Q: The target is the bacterial UPF0235 protein A2Z13_02755.

Target sequence: MTGTSAAFSVRVLPRSAREEVAGIAGDAVRIRLKAPAVENRANEALVRFLSRALGVPCGQVELLAGQRTRHKVVRIHGMSREEIFRRLGLEQPPDQAASLR

Starting minibinder sequence: QHEEEEEELYILILFVNALFDNVMGEDEEYEEEEEEEEEERRRRRRARRRRAMEEELMRLFEEAIRLAEKYGNPRALRYLRRLYRRFLRRLQ

Backbone model:
Amino acid sequence: MTGTSAAFSVRVLPRSAREEVAGIAGDAVRIRLKAPAVENRANEALVRFLSRALGVPCGQVELLAGQRTRHKVVRIHGMSREEIFRRLGLEQPPDQAASLR
Amino acid sequence: QHEEEEEELYILILFVNALFDNVMGEDEEYEEEEEEEEEERRRRRRARRRRAMEEELMRLFEEAIRLAEKYGNPRALRYLRRLYRRFLRRLQ
């Protein structure tokens, strides 16, 4: 319910043996999920993974774009981008899109 | 100051990047759950979705470039123009 929120890009790696953050490639955080590349399954798995990894309710994880594709844009409510990346064990993304701010 | 404006442009660039990847063929669409259809009808639906995505990407580029010009962000403008040219060449 705070005014703080942040968006970032995710690239989902489906059908993985483990669910984990797998680094950054380009502008996107790579996330391995066990779920298959089926729209609802993959999206639900991503939301649950981020909720657990960030310690926020699933309702604070919003999928803004990429419902049918592996490259997605996600918004986390109630957390700054810096804190999100810190909790995921990542540095700020070094891609050109992020540095263009 | 301009923090809200820069965040708006940043988010728009995130959308551009995501849709660009899909349109340019690097990202595969997910399968639809519990769907059974004739192959021809499925192919036509995918084609319609792809055309719609191309139209949306064009609009996103134009808006992002407009904002980059308005906010005076030359690095974003160069980046967006470079990607936009690649996109337009692919459409031809």
């Amino acid at each position: 319910m705070t005014g703080t929120s942040a968006a970032f890009s995710v690239r989902v790696l489906p059908r993985s043996a483990r669910e984990e953050v797998a680094g950054i490639a380009g502008d996107a955080v790579r996330i391995r999920l066990k779920a298959p590349a089926v729209e609802n399954r993959a999206n639900e798995a991503l939301v649950r993974f981020l909720s657990r990894a960030l310690g926020v309710p699933c309702g604070q994880v919003e999928l803004l774009a990429g419902q049918r594709t592996r490259h997605k844009v996600v918004r986390i409510h109630g957390m700054s981008r810096e804190e999100i990346f810190r909790r995921l064990g990542l540095e700020q993304p070094p891609d050109q899109a992020a540095s263009l701010r | 100051q301009h923090e809200e404006e820069e965040e708006e442009l940043y988010i728009l660039i995130l959308f551009v990047n995501a849709l660009f990847d899909n349109v340019m063929g690097e990202d595969e669409e997910y399968e639809e759950e519990e769907e059974e259809e004739e192959e021809e009808r499925r192919r036509r639906r995918r084609a319609r979705r792809r055309r719609a995505m191309e139209e949306e990407l064009m609009r996103l580029f134009e808006e992002a470039i407009r904002l980059a010009e308005k906010y005076g962000n030359p690095r974003a403008l160069r980046y967006l123009r470079r990607l936009y040219r690649r996109f337009l060449r692919r459409l031809q």

A: Every structure and effect here is a computed prediction, unconfirmed by experiment.

Q: The first step puts phenylalanine in place of Tyr30, in a binder loop. Is that better, worse or a tie?

A: Better, by prediction, and it becomes the parent sequence. The ring still lies among the target's Ala37, Val38, Glu39, Ala42, Arg68, Thr69 and Arg70, and the backbone hydrogen bond with Arg68 survives. It leaves target Lys72 and reaches Pro14. Only a hydroxyl is removed, so this pocket probably prefers a wholly nonpolar ring.

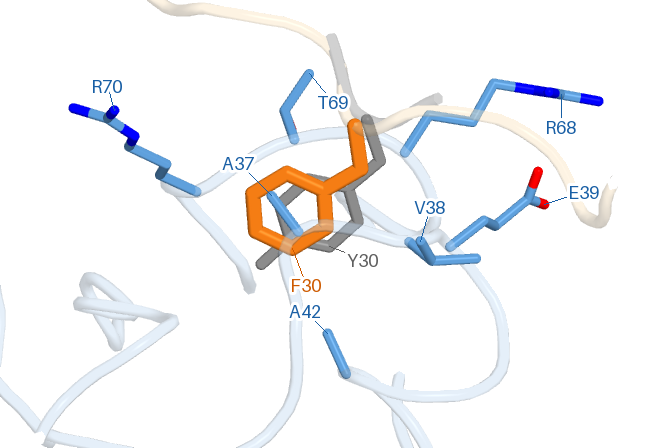
Phenylalanine (orange) in place of Tyr30 (gray), with target residues including Ala37, Val38, Ala42 and Arg68 in blue. Dashes in these pictures mark polar contacts in a single prediction; a bond that most other predictions lack is treated as absent in the text.

Q: How is binding affected by tyrosine in place of Arg49, in the binder's second helix?

A: Negatively, in the prediction, so Arg49 stays. The arginine rests against target Arg68 despite their like charges, whereas the tyrosine only grazes target Arg70. Binder Tyr10 and Asn17 also lose touch with target Ser99. Relieving the repulsion apparently fails to make up for the lost contacts here.

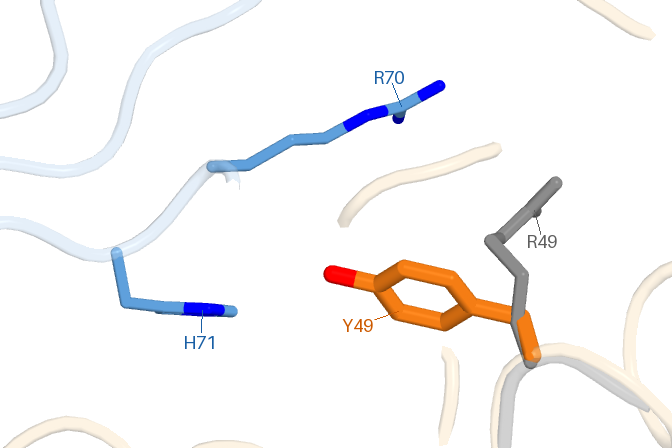
Tyrosine in place of Arg49, with target Arg70 and His71.

Q: Could asparagine in place of Leu14, in the first helix, give the binder a tighter hold?

A: No, a far looser hold is predicted. Leucine sits against the target's Ala7, Phe8 and Val73, and with asparagine the binder cannot be placed reliably. A polar amide is probably a poor partner for these hydrophobic strand residues.

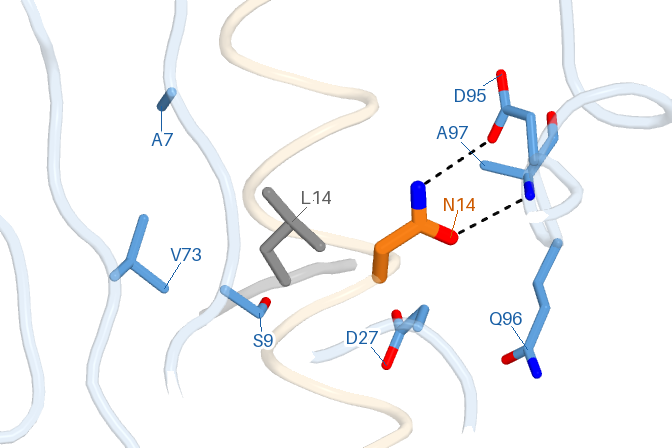
Asparagine in place of Leu14, with target residues including Ala7, Ser9 and Val73.

Q: Does glutamine in place of Phe15, next along that helix, make the binder less effective?

A: No, predicted binding is about equal, and the parent sequence is unchanged. Phenylalanine touches target Leu64, Ala65 and Val73; glutamine keeps Leu64 and Ala65. Elsewhere, contacts are traded: binder Arg49 gains a salt bridge with target Glu39, while binder Tyr10 and Asn17 leave target Ser99. An aromatic ring seems dispensable here.

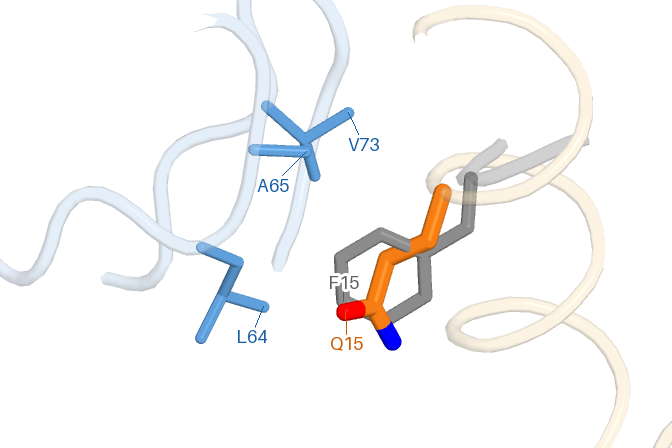
Glutamine in place of Phe15, with target Leu64, Ala65 and Val73.

Q: How would you tag glutamate in place of the binder's loop residue Asp27: better, worse or tie?

A: Roughly a tie in predicted binding, so aspartate stays. It touches target Thr69 and Arg70 and hydrogen-bonds to the backbone of Arg70 and His71. The longer glutamate instead forms a salt bridge with target Arg11, while binder Glu28 loses its bridge to target Arg70. The gain and losses may cancel.

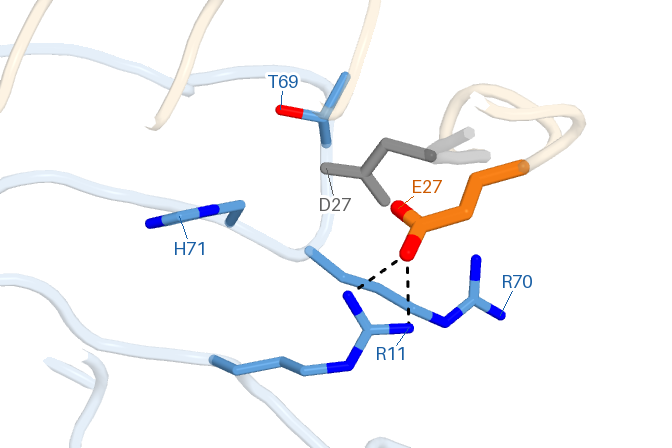
Glutamate in place of binder Asp27, with target Arg11, Thr69, Arg70 and His71.

Q: What happens to binding with aspartate in place of Arg46, in the binder's second helix?

A: It is predicted to suffer. Neither residue makes lasting contact with the target, so direct contacts do not explain this. The binder's loop gains salt bridges to target Arg11 and Arg68, but its first helix loses hydrogen bonds to target Gln96 and Ser99. The charge reversal may act through the binder's own shape.

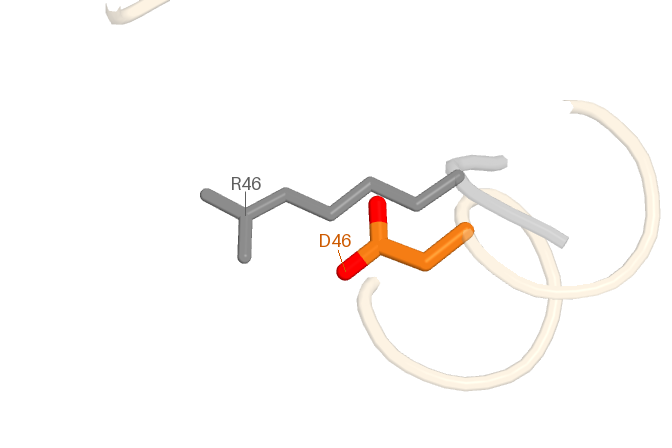
Aspartate in place of Arg46, with no target residue near enough to draw.

Q: This step combines isoleucine in place of Tyr10, asparagine in place of Leu14 and aspartate in place of Glu33. Could the binder hold tighter?

A: No, the modelled hold is far looser, with no dependable placement. In the parent sequence, Tyr10 on the first helix meets target Arg81, Gln96 and Ser99, Leu14 covers the hydrophobic strand patch, and Glu33 in the loop touches target Asn40. Asparagine at 14 is very damaging alone, so the other mutations cannot be judged.

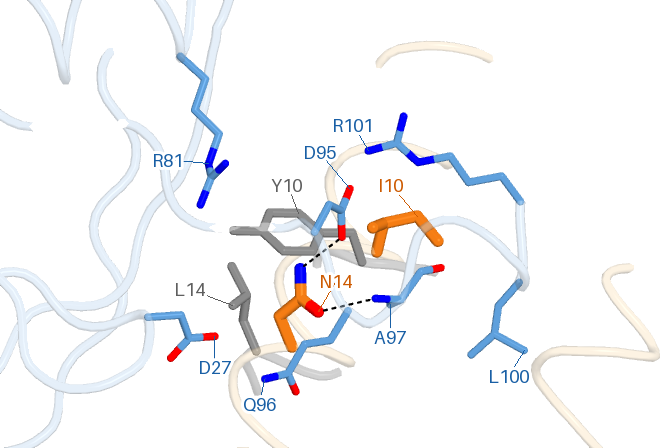
Isoleucine in place of Tyr10 and asparagine in place of Leu14, with target residues including Asp27, Arg81 and Gln96.

Q: Does aspartate in place of Asn17, in the first helix, render the binder less effective?

A: Yes, it is expected to bind less well. Asparagine hydrogen-bonds to the target's Asp27 and Ser99 backbone and touches its Arg101. Aspartate loses these contacts and sets a negative charge near target Asp27, so repulsion is a likely cause.

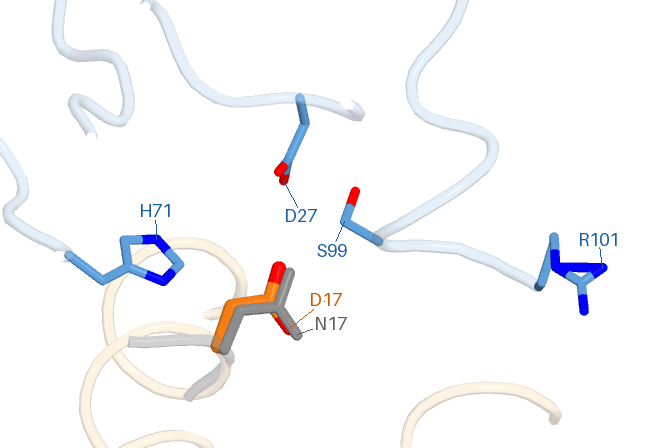
Aspartate in place of Asn17, with target Asp27, His71, Ser99 and Arg101.

Q: Better, worse or tie for tyrosine in place of the binder's own Asp27?

A: Worse, as computed. Aspartate's hydrogen bonds to the backbone of target Arg70 and His71 disappear, and tyrosine finds no lasting partner. Since glutamate is tolerated, this loop position seems to favor a carboxylate, which can accept backbone hydrogen bonds or pair with an arginine.

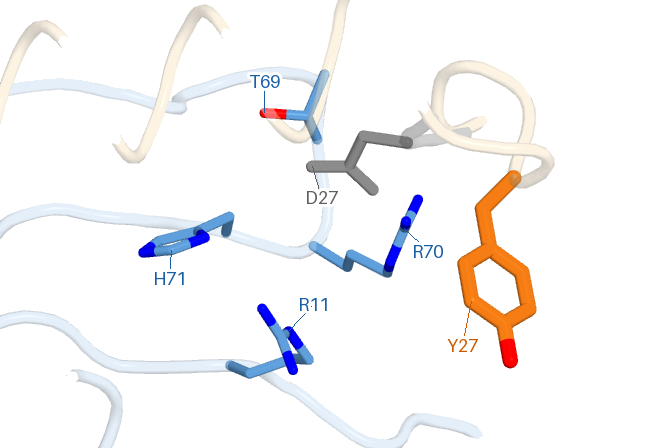
Tyrosine in place of binder Asp27, with target Arg11, Thr69, Arg70 and His71.

Q: How does binding respond to arginine in place of Tyr79, in the binder's third helix?

A: Very negatively, by prediction. Tyrosine lies against Leu100 and Arg101 at the target's C-terminus, and with arginine no convincing complex emerges. The mutation removes a flat aromatic surface and may bring a positive charge close to target Arg101; either could matter.

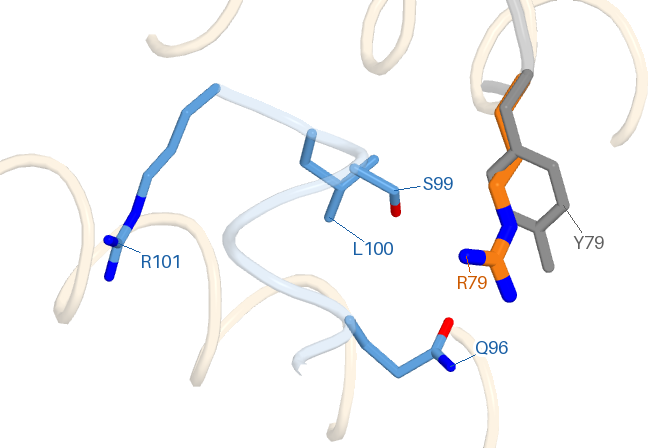
Arginine in place of Tyr79, with target Gln96, Ser99, Leu100 and Arg101.

Q: Might aspartate in place of Phe30, back in the loop, tighten the binder's hold?

A: No, the predicted hold is far looser. Phenylalanine fills the pocket lined by target Pro14, Ala37, Val38 and their neighbors. Aspartate keeps no stable contact, and the binder sits differently on the target. Both aromatic residues fare much better, suggesting that a large ring anchors the loop.

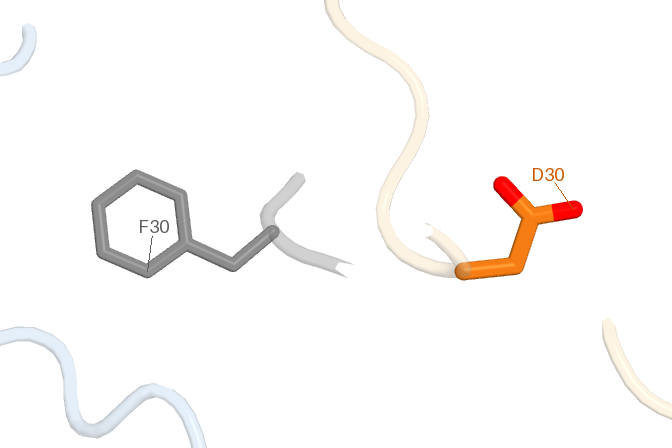
Aspartate in place of Phe30, with no target residue drawn.

Q: Is the binder less effective with serine in place of Ala18, in its first helix?

A: Yes, far less effective in the prediction, which no longer settles on a bound arrangement. Alanine's methyl group nestles against target His71. An added hydroxyl may be hard to fit there without a hydrogen-bond partner, and serine also favors helices less than alanine does.

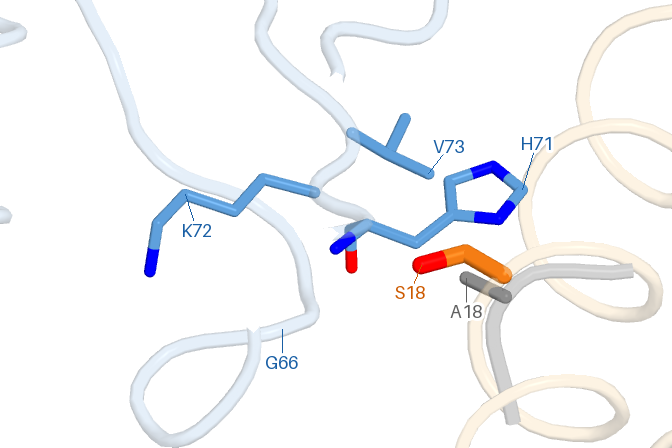
Serine in place of Ala18, with target Gly66, His71, Lys72 and Val73.

Q: Which tag fits isoleucine in place of binder Leu14: better, worse or tie?

A: Far worse, as modelled. Leucine's fit against target Ala7, Phe8 and Val73 gives way to an uncertain placement of the whole binder. Isoleucine is similarly hydrophobic but branches closer to the backbone. Taken with the asparagine result, this suggests that the site needs leucine's shape as well as its nonpolar character.

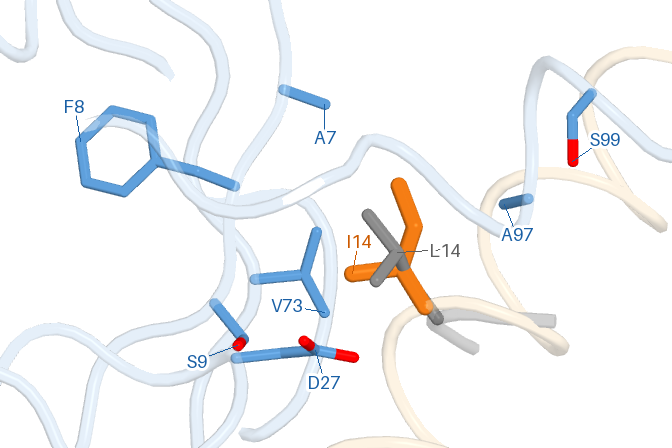
Isoleucine in place of Leu14, with target residues including Ala7, Phe8 and Val73.

Q: How is binding affected by aspartate in place of Glu31, in the binder's loop?

A: Negatively, according to the prediction. Glu31 forms backbone-to-backbone hydrogen bonds with target Ala37 and Glu39. With aspartate these vanish and the binder shifts. Because the bonds belong to the main chain, the shorter side chain probably acts by changing the loop's preferred shape.

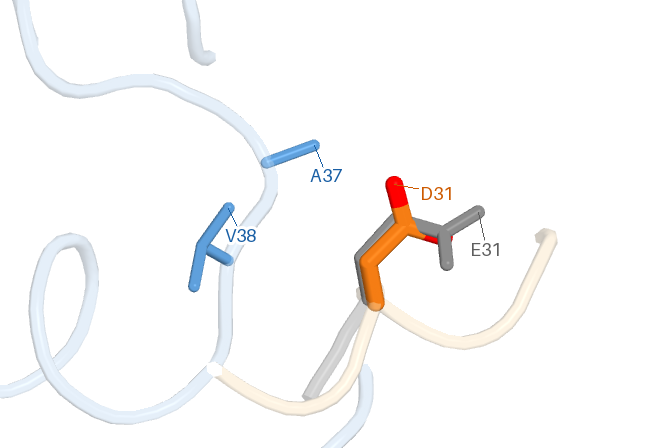
Aspartate in place of Glu31, with target Ala37 and Val38.

Q: Could the binder grip more tightly with asparagine in place of Leu14, methionine in place of Phe15 and tyrosine in place of Arg49?

A: No, a far looser grip is predicted, so the parent sequence still carries only the Phe30 mutation. The binder has no trustworthy position, leaving nothing to compare with the old contacts of Leu14 and Phe15 around target Val73, or of Arg49 with target Arg68. Asparagine at 14 could account for this by itself.

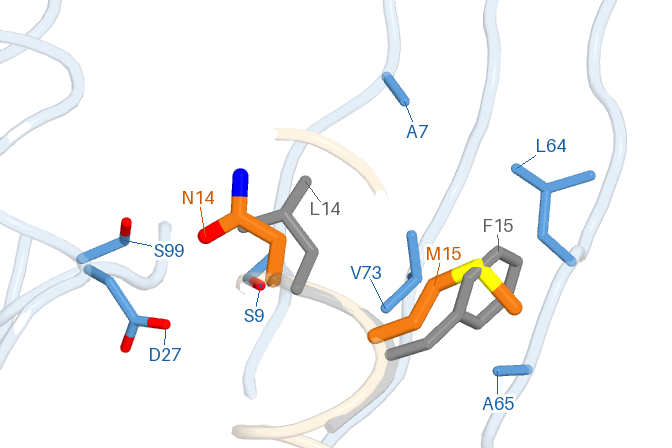
Asparagine in place of Leu14 and methionine in place of Phe15, with target residues including Ala7, Leu64, Ala65 and Val73.

Q: Take threonine in place of Ile11, methionine in place of Phe15 and tyrosine in place of Arg49. Does that step render the binder less effective?

A: No, it is predicted to bind far more effectively, and all three mutations enter the parent sequence. Each keeps its predecessor's partners: Thr11 in the first helix meets target Ala7, Met15 meets target Leu64, Ala65 and Val73, and Tyr49 meets target Arg68, now without a like charge. Binder Glu7 gains a hydrogen bond to the backbone of target Ala7, and binder Asp27 a salt bridge with target Arg11, though hydrogen bonds from the first helix to target Gln96 and Ser99 are lost.

A smaller threonine and a flexible methionine may let the helix seat better, but no single mutation can take the credit. Tyr49 alone is unfavorable, so it either depends on its companions or is outweighed by them.

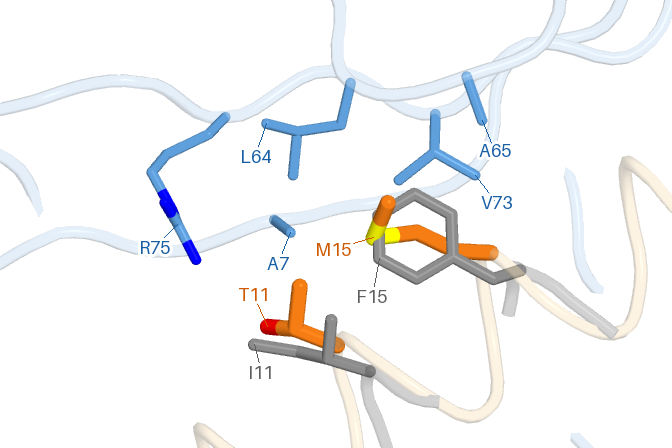
Threonine in place of Ile11 and methionine in place of Phe15, with target Ala7, Leu64, Ala65, Val73 and Arg75.

Q: Is serine in place of Leu83, in the binder's third helix, better, worse or a tie?

A: Better in predicted binding, and it joins the parent sequence. Neither residue stays in contact with the target, so the effect is presumably indirect. Binder Tyr10 and Ile13 now touch target Ser99, and binder Asn17 regains its hydrogen bond to that residue's backbone, while binder Arg75 loses its own. A salt bridge from binder Asp21 to target Arg11 also goes. The smaller side chain may let the helices adjust around the target's tail.

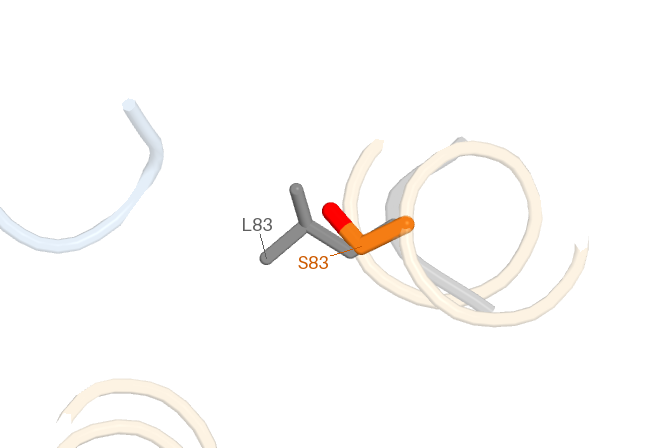
Serine in place of Leu83, with no target residue near enough to draw.

Q: Which design is best overall?

A: The one carrying Thr11, Met15, Phe30, Tyr49 and Ser83. It is predicted to bind far better than the starting design, with a confidently modelled interface.

Its sequence: QHEEEEEELYTLILMVNALFDNVMGEDEEFEEEEEEEEEERRRRRRARYRRAMEEELMRLFEEAIRLAEKYGNPRALRYLRRSYRRFLRRLQ

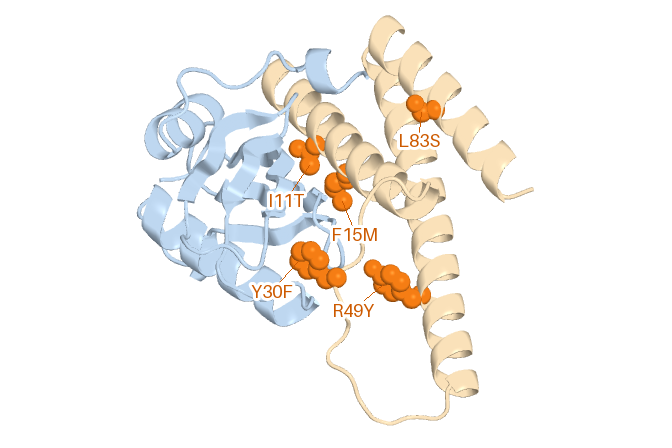
The whole final complex, with the target pale blue, the binder pale orange and the side chains that differ from the start as orange spheres.

Q: What does this target want from a binder?

A: The predictions favor a first helix fitted closely to the target's strands, with leucine at 14 against target Ala7, Phe8 and Val73, alanine at 18 against target His71, and a neutral amide at 17 near target Asp27 and Ser99. Position 15 is more forgiving, and Thr11, Met15 and Tyr49 are supported only as a set.

In the binder's loop, they favor a nonpolar aromatic ring at 30, an acidic side chain at 27 and glutamate at 31, whose backbone pairs with the target's. In the third helix, they favor tyrosine at 79 against target Leu100 and Arg101, and serine over leucine at 83, outside the contact surface.

They argue against asparagine or isoleucine at binder position 14, serine at 18, tyrosine at 27, arginine at 79, and aspartate at 17, 30, 31 or 46.